Engineer: The target is an SCP2 domain-containing protein from Actinomycetota, possibly just one domain of it, and the binder is a 92-residue minibinder.

Target: MLTDTDPRAAAFVNLHAVLGAVPELVRRVPEARALLDVDPRPVSIAFAVRGGPRAVLAFRDGAVRLVPDRTIGTVLLPFTSPEAFNRMIDGAAPPVPVTGLHRVGFLMRVFAPLTELLTRYLRPSAEDLADPAFRATSTALTLHVAVAAAAQLANEDRSGRFSAAHTADGDVALEVTGSLAYTLRVRDHRMTFLPEPSPSPRAALTFADLDTAGALLAGKVSALACLGDGRMAMRGHIAMVDNVNRILDRVGQYLGE

Starting binder: SLEFLLSMVEFFLSGYEYDENDFEDYEEYMKMLMFSKGLRLIKKNTEFTKENIFDKLLEIEDIVDKIFDGLDEEEIESLDEDDLEELFEKAQ

Predicted starting complex, target first:
Amino acid sequence: MLTDTDPRAAAFVNLHAVLGAVPELVRRVPEARALLDVDPRPVSIAFAVRGGPRAVLAFRDGAVRLVPDRTIGTVLLPFTSPEAFNRMIDGAAPPVPVTGLHRVGFLMRVFAPLTELLTRYLRPSAEDLADPAFRATSTALTLHVAVAAAAQLANEDRSGRFSAAHTADGDVALEVTGSLAYTLRVRDHRMTFLPEPSPSPRAALTFADLDTAGALLAGKVSALACLGDGRMAMRGHIAMVDNVNRILDRVGQYLGE
Amino acid sequence: SLEFLLSMVEFFLSGYEYDENDFEDYEEYMKMLMFSKGLRLIKKNTEFTKENIFDKLLEIEDIVDKIFDGLDEEEIESLDEDDLEELFEKAQ
Repeated sequence: MLTDTDPRAAAFVNLHAVLGAVPELVRRVPEARALLDVDPRPVSIAFAVRGGPRAVLAFRDGAVRLVPDRTIGTVLLPFTSPEAFNRMIDGAAPPVPVTGLHRVGFLMRVFAPLTELLTRYLRPSAEDLADPAFRATSTALTLHVAVAAAAQLANEDRSGRFSAAHTADGDVALEVTGSLAYTLRVRDHRMTFLPEPSPSPRAALTFADLDTAGALLAGKVSALACLGDGRMAMRGHIAMVDNVNRILDRVGQYLGE
Repeated sequence: SLEFLLSMVEFFLSGYEYDENDFEDYEEYMKMLMFSKGLRLIKKNTEFTKENIFDKLLEIEDIVDKIFDGLDEEEIESLDEDDLEELFEKAQ
């Protein structure tokens, strides 16, 4: 019951965190930017999940934006249920009927390869991870997905909402020293992911480097061991960090398999 | 995948009526409408297979884009469904 994943919450994670990482993929990865040049005409893909989330991926001027709560676009991908959307994300089923087939070139030559590239970075092979540059980017993208997913689960997962209900208002920074910083903003027991540093964090969870973050996300080291030897640190309002950590553990249940 | 494209073609040929308000602008709606008519015209004389479906759909997209590249906003607003079909047929 409480340990089972919820298909509706999974759909929010899949849309806002997994597909929501496409903008970051394009920002970080030259191959992703090169794909956009194959068909650079403005285009947007709207995802509308009945009983679930809705958002638009907007492509223009060599950049990508995820626009939440919008259903108008060039290509329209409706889904009859969260389960149907999750099956599409997992590759077990094609999208249900689409408008926008007049952009089939973009869909097949740009969007599909872009999702394949994202999958490669989020589920890299051991060979991929041997390349330090690839590993750094893969870790950054995986962390981006994980923190964005934490916000979705805080709002939509029964266990995540329980943890969020016990979390004080304010920003929790998630940081990798010398590399990146993300923000989970808590207001009225709801969480918002911001892919940027907080101007005024009330609490922080800090990893010493990307490799530490990557090893922890991969389950190769424990958080306790990293805290014990200083590879990971908490500061500020510790109860907020503890609640965020519980939600991040829940993220593992949704994304780990 | 290519079976996905065949499935999409079947949906488009089912007679689904597109709503102008589902599109970001009128030109995109009109392109989709012309694409649908072009698909029906090509399907009448061609069997779509896994081997040719993507190439055939790209051909239709390219024809539609080239037609609309030659039109301004006022010309696009003046077209009706018969005009869309006629323009596609002539460009084919």

Where is the site?

Analyst: It centres on a target loop from Pro94 to Arg103 and the helix that follows, with Arg41 and Arg70 offering additional charges. All structures and outcomes here are computed predictions, not measurements. Each variant is compared with the parent sequence, meaning the best binder so far, and only an improvement replaces it.

Engineer: What happens with binder mutations Tyr16 to Phe and Phe35 to Tyr?

Analyst: Loop residue Tyr16 has no stable contact, while Phe35 in helix 2 rests against target Leu101 and His102. The pair is expected to hurt. Tyr35 keeps those partners and Phe16 grazes target Val98, but binder Leu5 loses target Met108. A hydroxyl at position 35 may be awkward to bury.

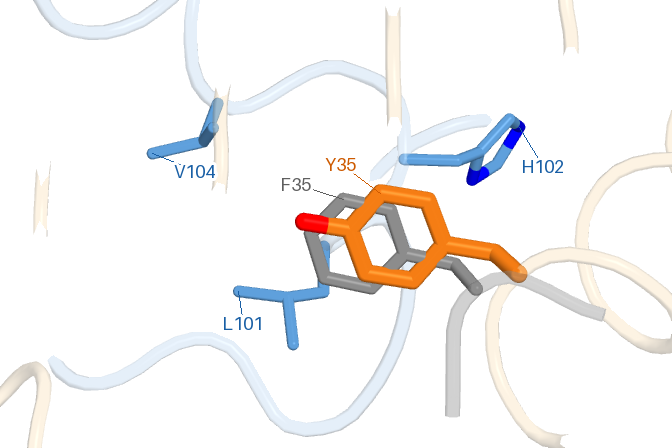
Phe35 to Tyr beside target Leu101 and His102, with the old side chain gray, the new one orange and target residues blue. Throughout, dashed lines are the polar contacts of just the one model drawn; the discussion ignores those that don't recur across predictions.

Engineer: And Phe12 to Asn?

Analyst: Phe12, in helix 1, lies against target Thr99 and Leu101. Predicted binding is stronger, so this becomes the parent sequence. Asn12 retains only Leu101, while binder Phe4 trades target Pro94 for Leu107. A smaller side chain may let the helix settle differently.

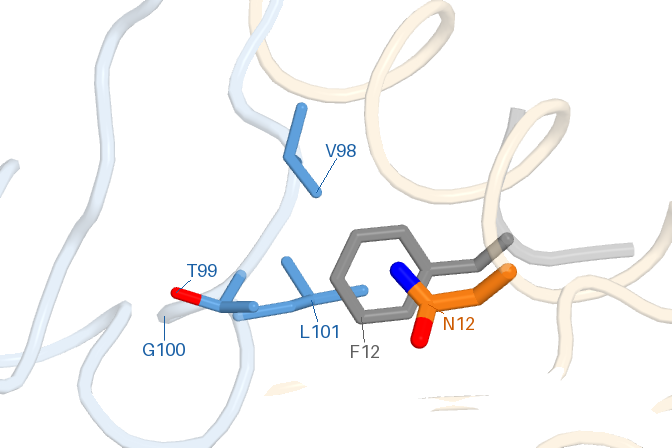
Phe12 to Asn near target Thr99 and Leu101.

Engineer: What about Phe4 to Met?

Analyst: Phe4, in helix 1, touches target Leu77, Pro95 and Leu107. The mutation is predicted to be neutral. Met4 keeps just Pro95, suggesting the ring's other contacts add little.

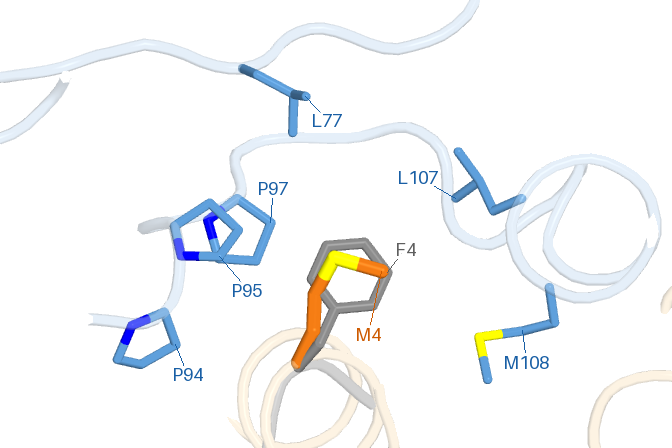
Phe4 to Met among target Leu77, Pro95 and Leu107.

Engineer: Phe4 to Asp with Leu58 to Phe?

Analyst: Phe4 has those same nonpolar partners, and Leu58 in helix 3 meets target Arg109. Predicted binding is much weaker. Asp4 contacts target Pro94 instead, and Phe58 spreads across the target helix. Charge on a nonpolar patch, crowding by the ring, or both could be responsible.

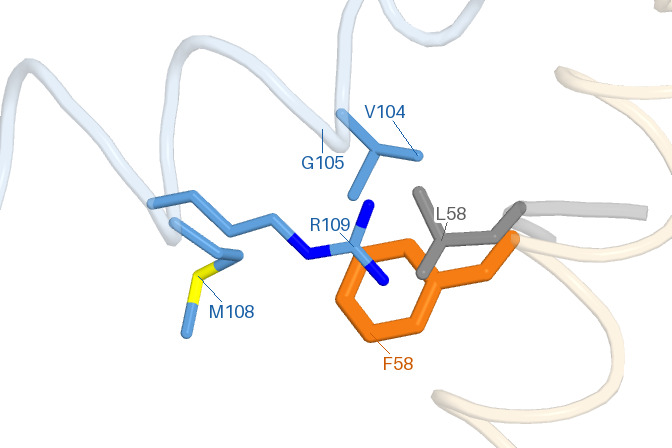
Leu58 to Phe against target Val104, Gly105, Met108 and Arg109.

Engineer: How do Phe23 to Tyr and Glu28 to Ser fare?

Analyst: Loop residue Phe23 leans on target Thr99, and Glu28 in helix 2 hydrogen-bonds to target His102. This variant is predicted to be deleterious. Tyr23 keeps its partner, but Ser28 only brushes target Thr74 and His102, probably being too short for the hydrogen bond.

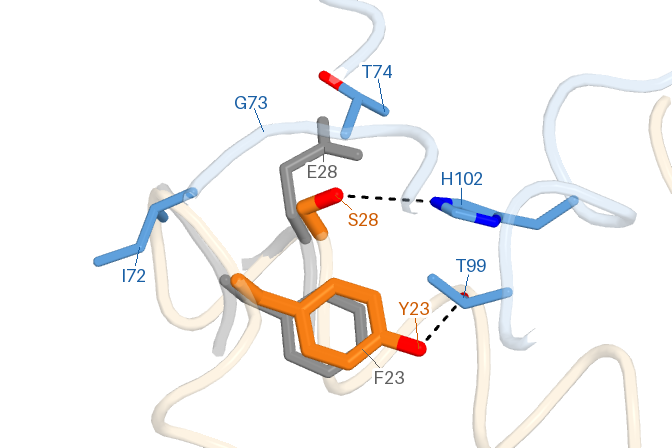
Phe23 to Tyr and Glu28 to Ser with target Thr74, Thr99 and His102.

Engineer: Phe11 to Ile?

Analyst: Phe11, in helix 1, sits against target Val98. Predicted binding is essentially unchanged. Ile11 meets target Pro97 instead, apparently an even exchange of nonpolar contacts.

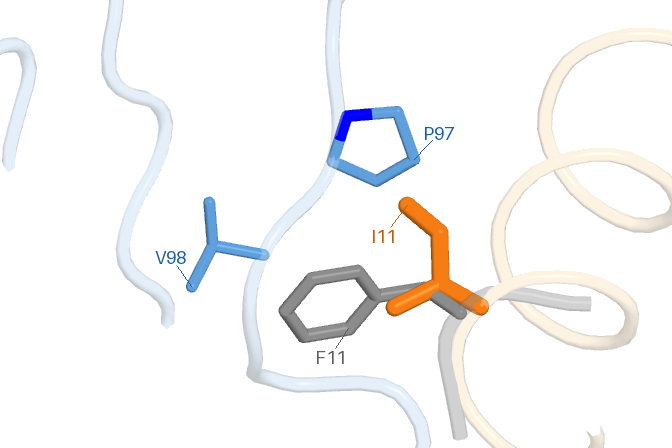
Phe11 to Ile beside target Pro97 and Val98.

Engineer: What about Glu3 to Asp and Val9 to Ala?

Analyst: Both are in helix 1, where Glu3 skims target Pro94 and Val9 skims target Leu101. Together the mutations are expected to hurt badly. The binder shifts, its Phe4 losing target Pro95 and Leu107 and its Leu5 losing target Met108, although new salt bridges form. The faint original contacts don't explain this; the shorter residues may alter the helix's stability or packing.

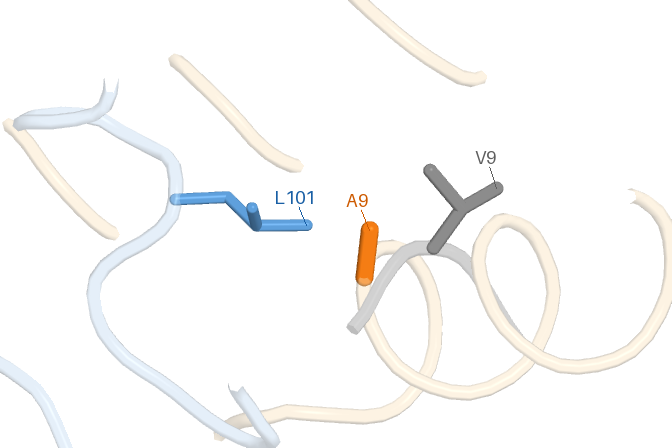
Val9 to Ala near target Leu101, with the old binder overlaid on the new pose.

Engineer: Met8 to Leu and Phe23 to Leu?

Analyst: Met8, in helix 1, nestles among target Pro97, Gly100, Leu101 and Leu107, while Phe23 touches target Thr99. The pair is predicted to be strongly deleterious. The binder moves, Leu8 merely grazes the target loop and Leu23 has no lasting contact. Branched leucine may not reach where flexible methionine does, though either mutation could contribute.

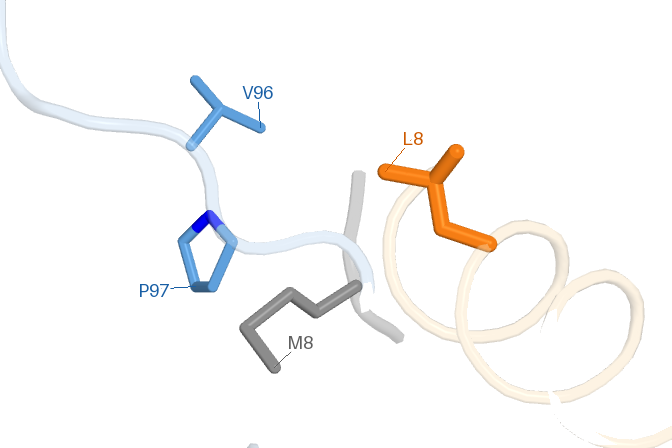
Met8 to Leu near target Val96 and Pro97, with the old binder overlaid on the new pose.

Engineer: Tyr18 to Asn with Phe35 to Leu?

Analyst: Loop residue Tyr18 contacts target Thr99, and Phe35 covers target Leu101 and His102. Predicted binding is far weaker. The binder cannot be placed reliably, so new contacts are unknown. Removing both rings may cost too much packing.

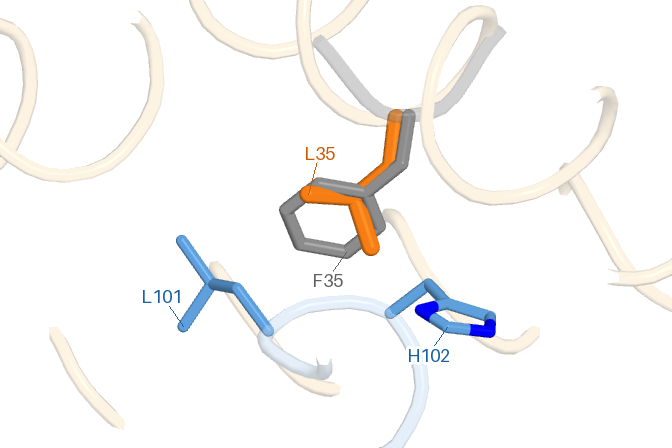
Phe35 to Leu beside target Leu101 and His102, with the variant overlaid on the earlier pose.

Engineer: Met32 to Asp and Asn45 to Lys?

Analyst: Both lie in helix 2, where Met32 touches target Gly100 and His102 and Asn45 has no regular partner. These are expected to help, and both enter the parent sequence. Asp32 hydrogen-bonds to the backbone of target Gly100, Leu101 and His102, while Lys45 stays off the interface. A carboxylate gathering the loop's backbone NH groups is the likely reason, though it is not tested alone.

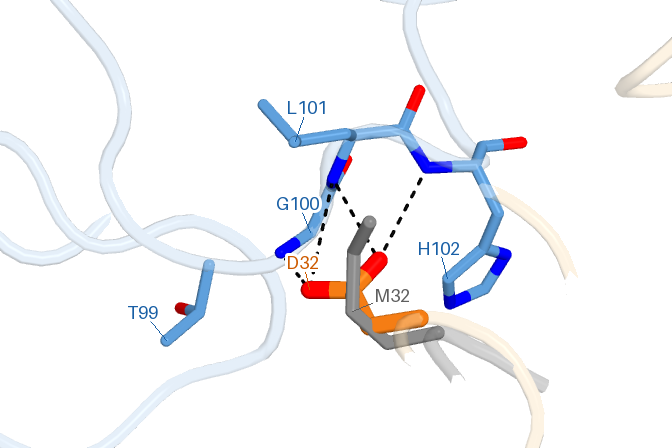
Met32 to Asp at target Thr99, Gly100, Leu101 and His102.

Engineer: What does Phe11 to Ile do in this parent sequence?

Analyst: Phe11 now spans target Val96 and Val98. Here the mutation is predicted to be deleterious. Ile11 holds only Val96, and binder Glu24 loses a hydrogen bond to target Thr74. A previously neutral swap may now cost something because the ring bridges both valines.

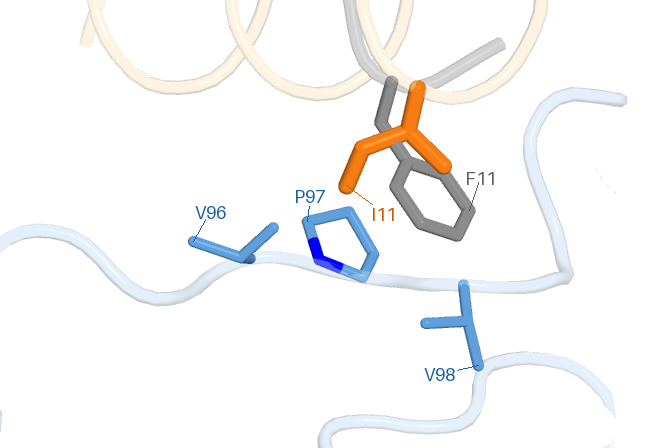
Phe11 to Ile beside target Val96, Pro97 and Val98.

Engineer: Phe4 to Met with Ile53 to Val?

Analyst: Phe4 now contacts target Pro95, Pro97, Leu107 and Met108; Ile53, in helix 3, has no consistent target contact. The pair is predicted to be beneficial and is carried forward. Met4 keeps the prolines, while binder Ser7, Tyr16 and Glu28 gain packing against target Val96, Thr99 and His102, respectively. Subtle repacking may explain it, but neither mutation can take sole credit.

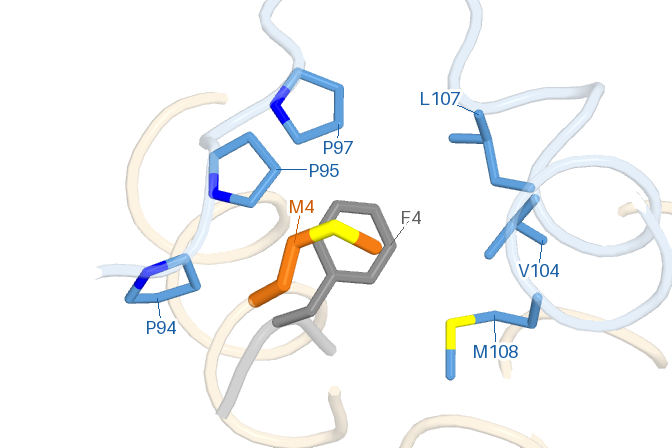
Phe4 to Met among target Pro95, Pro97, Leu107 and Met108.

Engineer: Met8 to Ile and Asp32 to Met?

Analyst: Met8 touches target Pro97, Leu101 and Val104, and Asp32 bonds to the target loop's backbone. This variant is expected to hurt greatly. Ile8 loses Val104, and Met32 lies against the loop without hydrogen bonds. That fits an anchoring role for Asp32, although branching at position 8 may also matter.

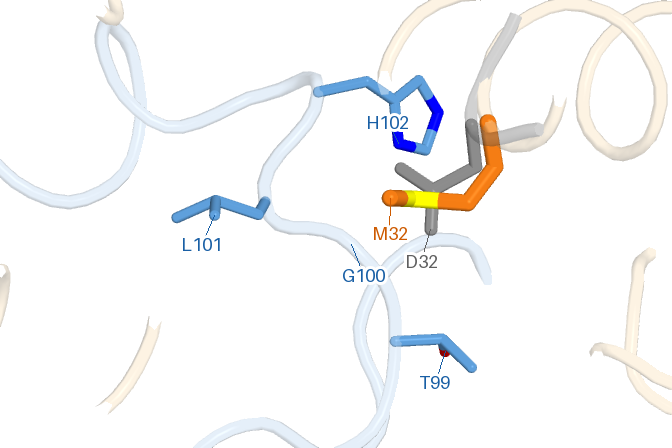
Asp32 to Met at target Gly100, Leu101 and His102.

Engineer: How about Ser7 to Gly and Phe54 to Glu?

Analyst: Ser7 in helix 1 meets target Val96, and Phe54 in helix 3 rests on target Met108 and Arg109. The predicted effect is neutral, so the parent sequence stays. Both positions retain only glancing contact, but binder Glu3, Met4 and Glu61 gain packing that may compensate.

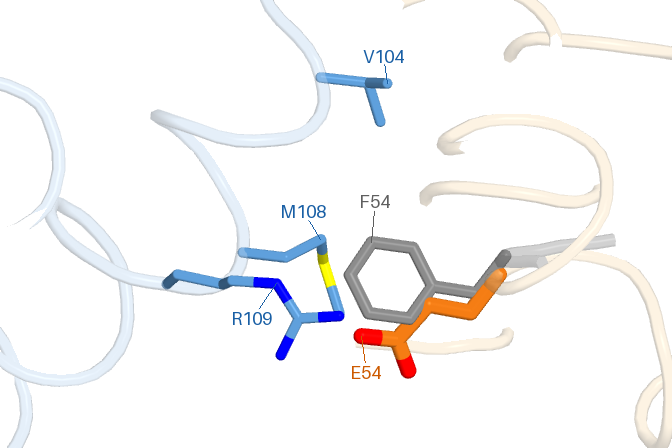
Phe54 to Glu near target Val104, Met108 and Arg109.

Engineer: Met4 to Tyr and Tyr16 to Ser?

Analyst: Met4 lies on target Pro95 and Pro97, and Tyr16 on target Thr99. Predicted binding weakens. Tyr4 keeps only Pro95, Ser16 disengages, and binder Met8 loses target Pro97 and Val104. The bulkier tyrosine may displace helix 1, while serine probably lacks reach.

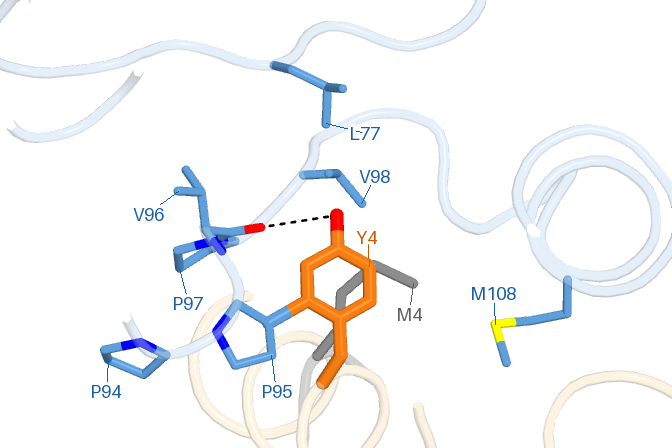
Met4 to Tyr beside target Pro94, Pro95 and Pro97.

Engineer: Asp22 to Leu?

Analyst: This loop residue lightly touches target Ile72 and Gly73. The mutation is expected to hurt. Leu22 reaches target Thr99 while binder Tyr16 loses it, so the added hydrophobic group may simply compete with an existing contact.

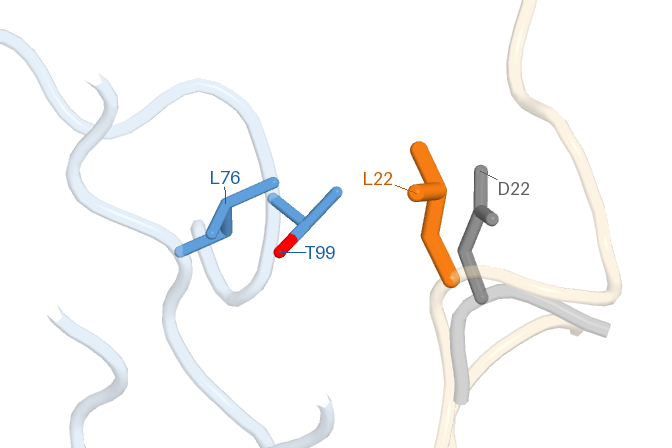
Asp22 to Leu near target Leu76 and Thr99.

Engineer: Met4 to Asp with Glu61 to Met?

Analyst: Met4 covers the target prolines. Glu61, in helix 3, sits near the like charge of target Asp39, but forms a salt bridge with target Arg41 and hydrogen-bonds to the backbone of target Val104 and Gly105. Predicted binding is much weaker, with no dependable placement of the binder. Methionine cannot replace those polar interactions, and aspartate probably suits the prolines poorly.

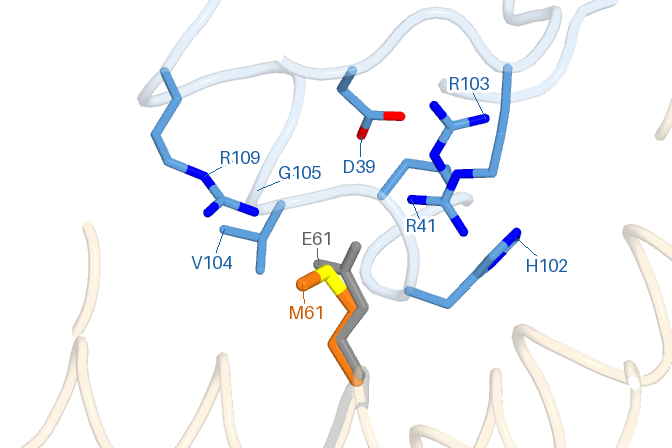
Glu61 to Met among target Asp39, Arg41, Val104 and Gly105.

Engineer: Which design comes out best overall?

Analyst: The one carrying Phe4 to Met, Phe12 to Asn, Met32 to Asp, Asn45 to Lys and Ile53 to Val. Its predicted binding is far stronger than the starting binder's, with a confidently modelled interface.

Final binder: SLEMLLSMVEFNLSGYEYDENDFEDYEEYMKDLMFSKGLRLIKKKTEFTKENVFDKLLEIEDIVDKIFDGLDEEEIESLDEDDLEELFEKAQ

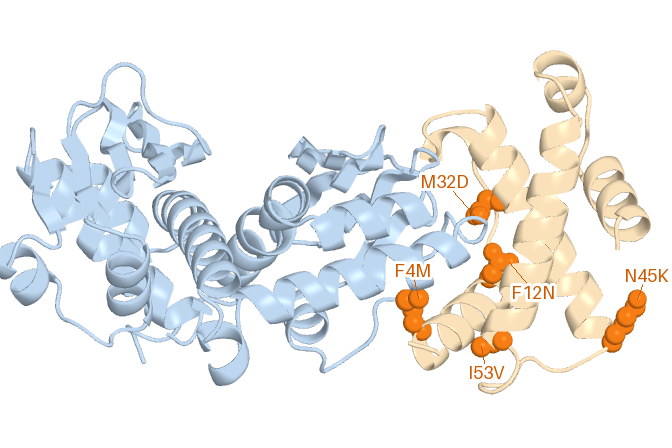
The whole final complex, with the target pale blue, the binder pale orange and side chains that differ from the start as orange spheres.

Engineer: What does this target want from a binder?

Analyst: The predictions favor carboxylates facing exposed target backbone: binder Asp32 at the loop from Gly100 to His102, and binder Glu61 at the start of the following helix. Binder Glu28 hydrogen-bonds to target His102, while binder Glu24 and Asp65 pair with target Arg70 and Arg41, respectively.

Around these, they favor flexible methionines at binder positions 4 and 8 against the target's nonpolar residues, aromatic rings at 11, 16, 23 and 35 along its loop, and asparagine over phenylalanine at 12. Binder positions 7 and 54 appear more tolerant.

They disfavor aspartate at binder position 4, branching at 8, leucine at 22, shortening 3 and 9 together, and removing the acids at 28, 32 or 61. Most of these preferences are inferred from paired mutations, and a mutation's effect can change with the parent sequence.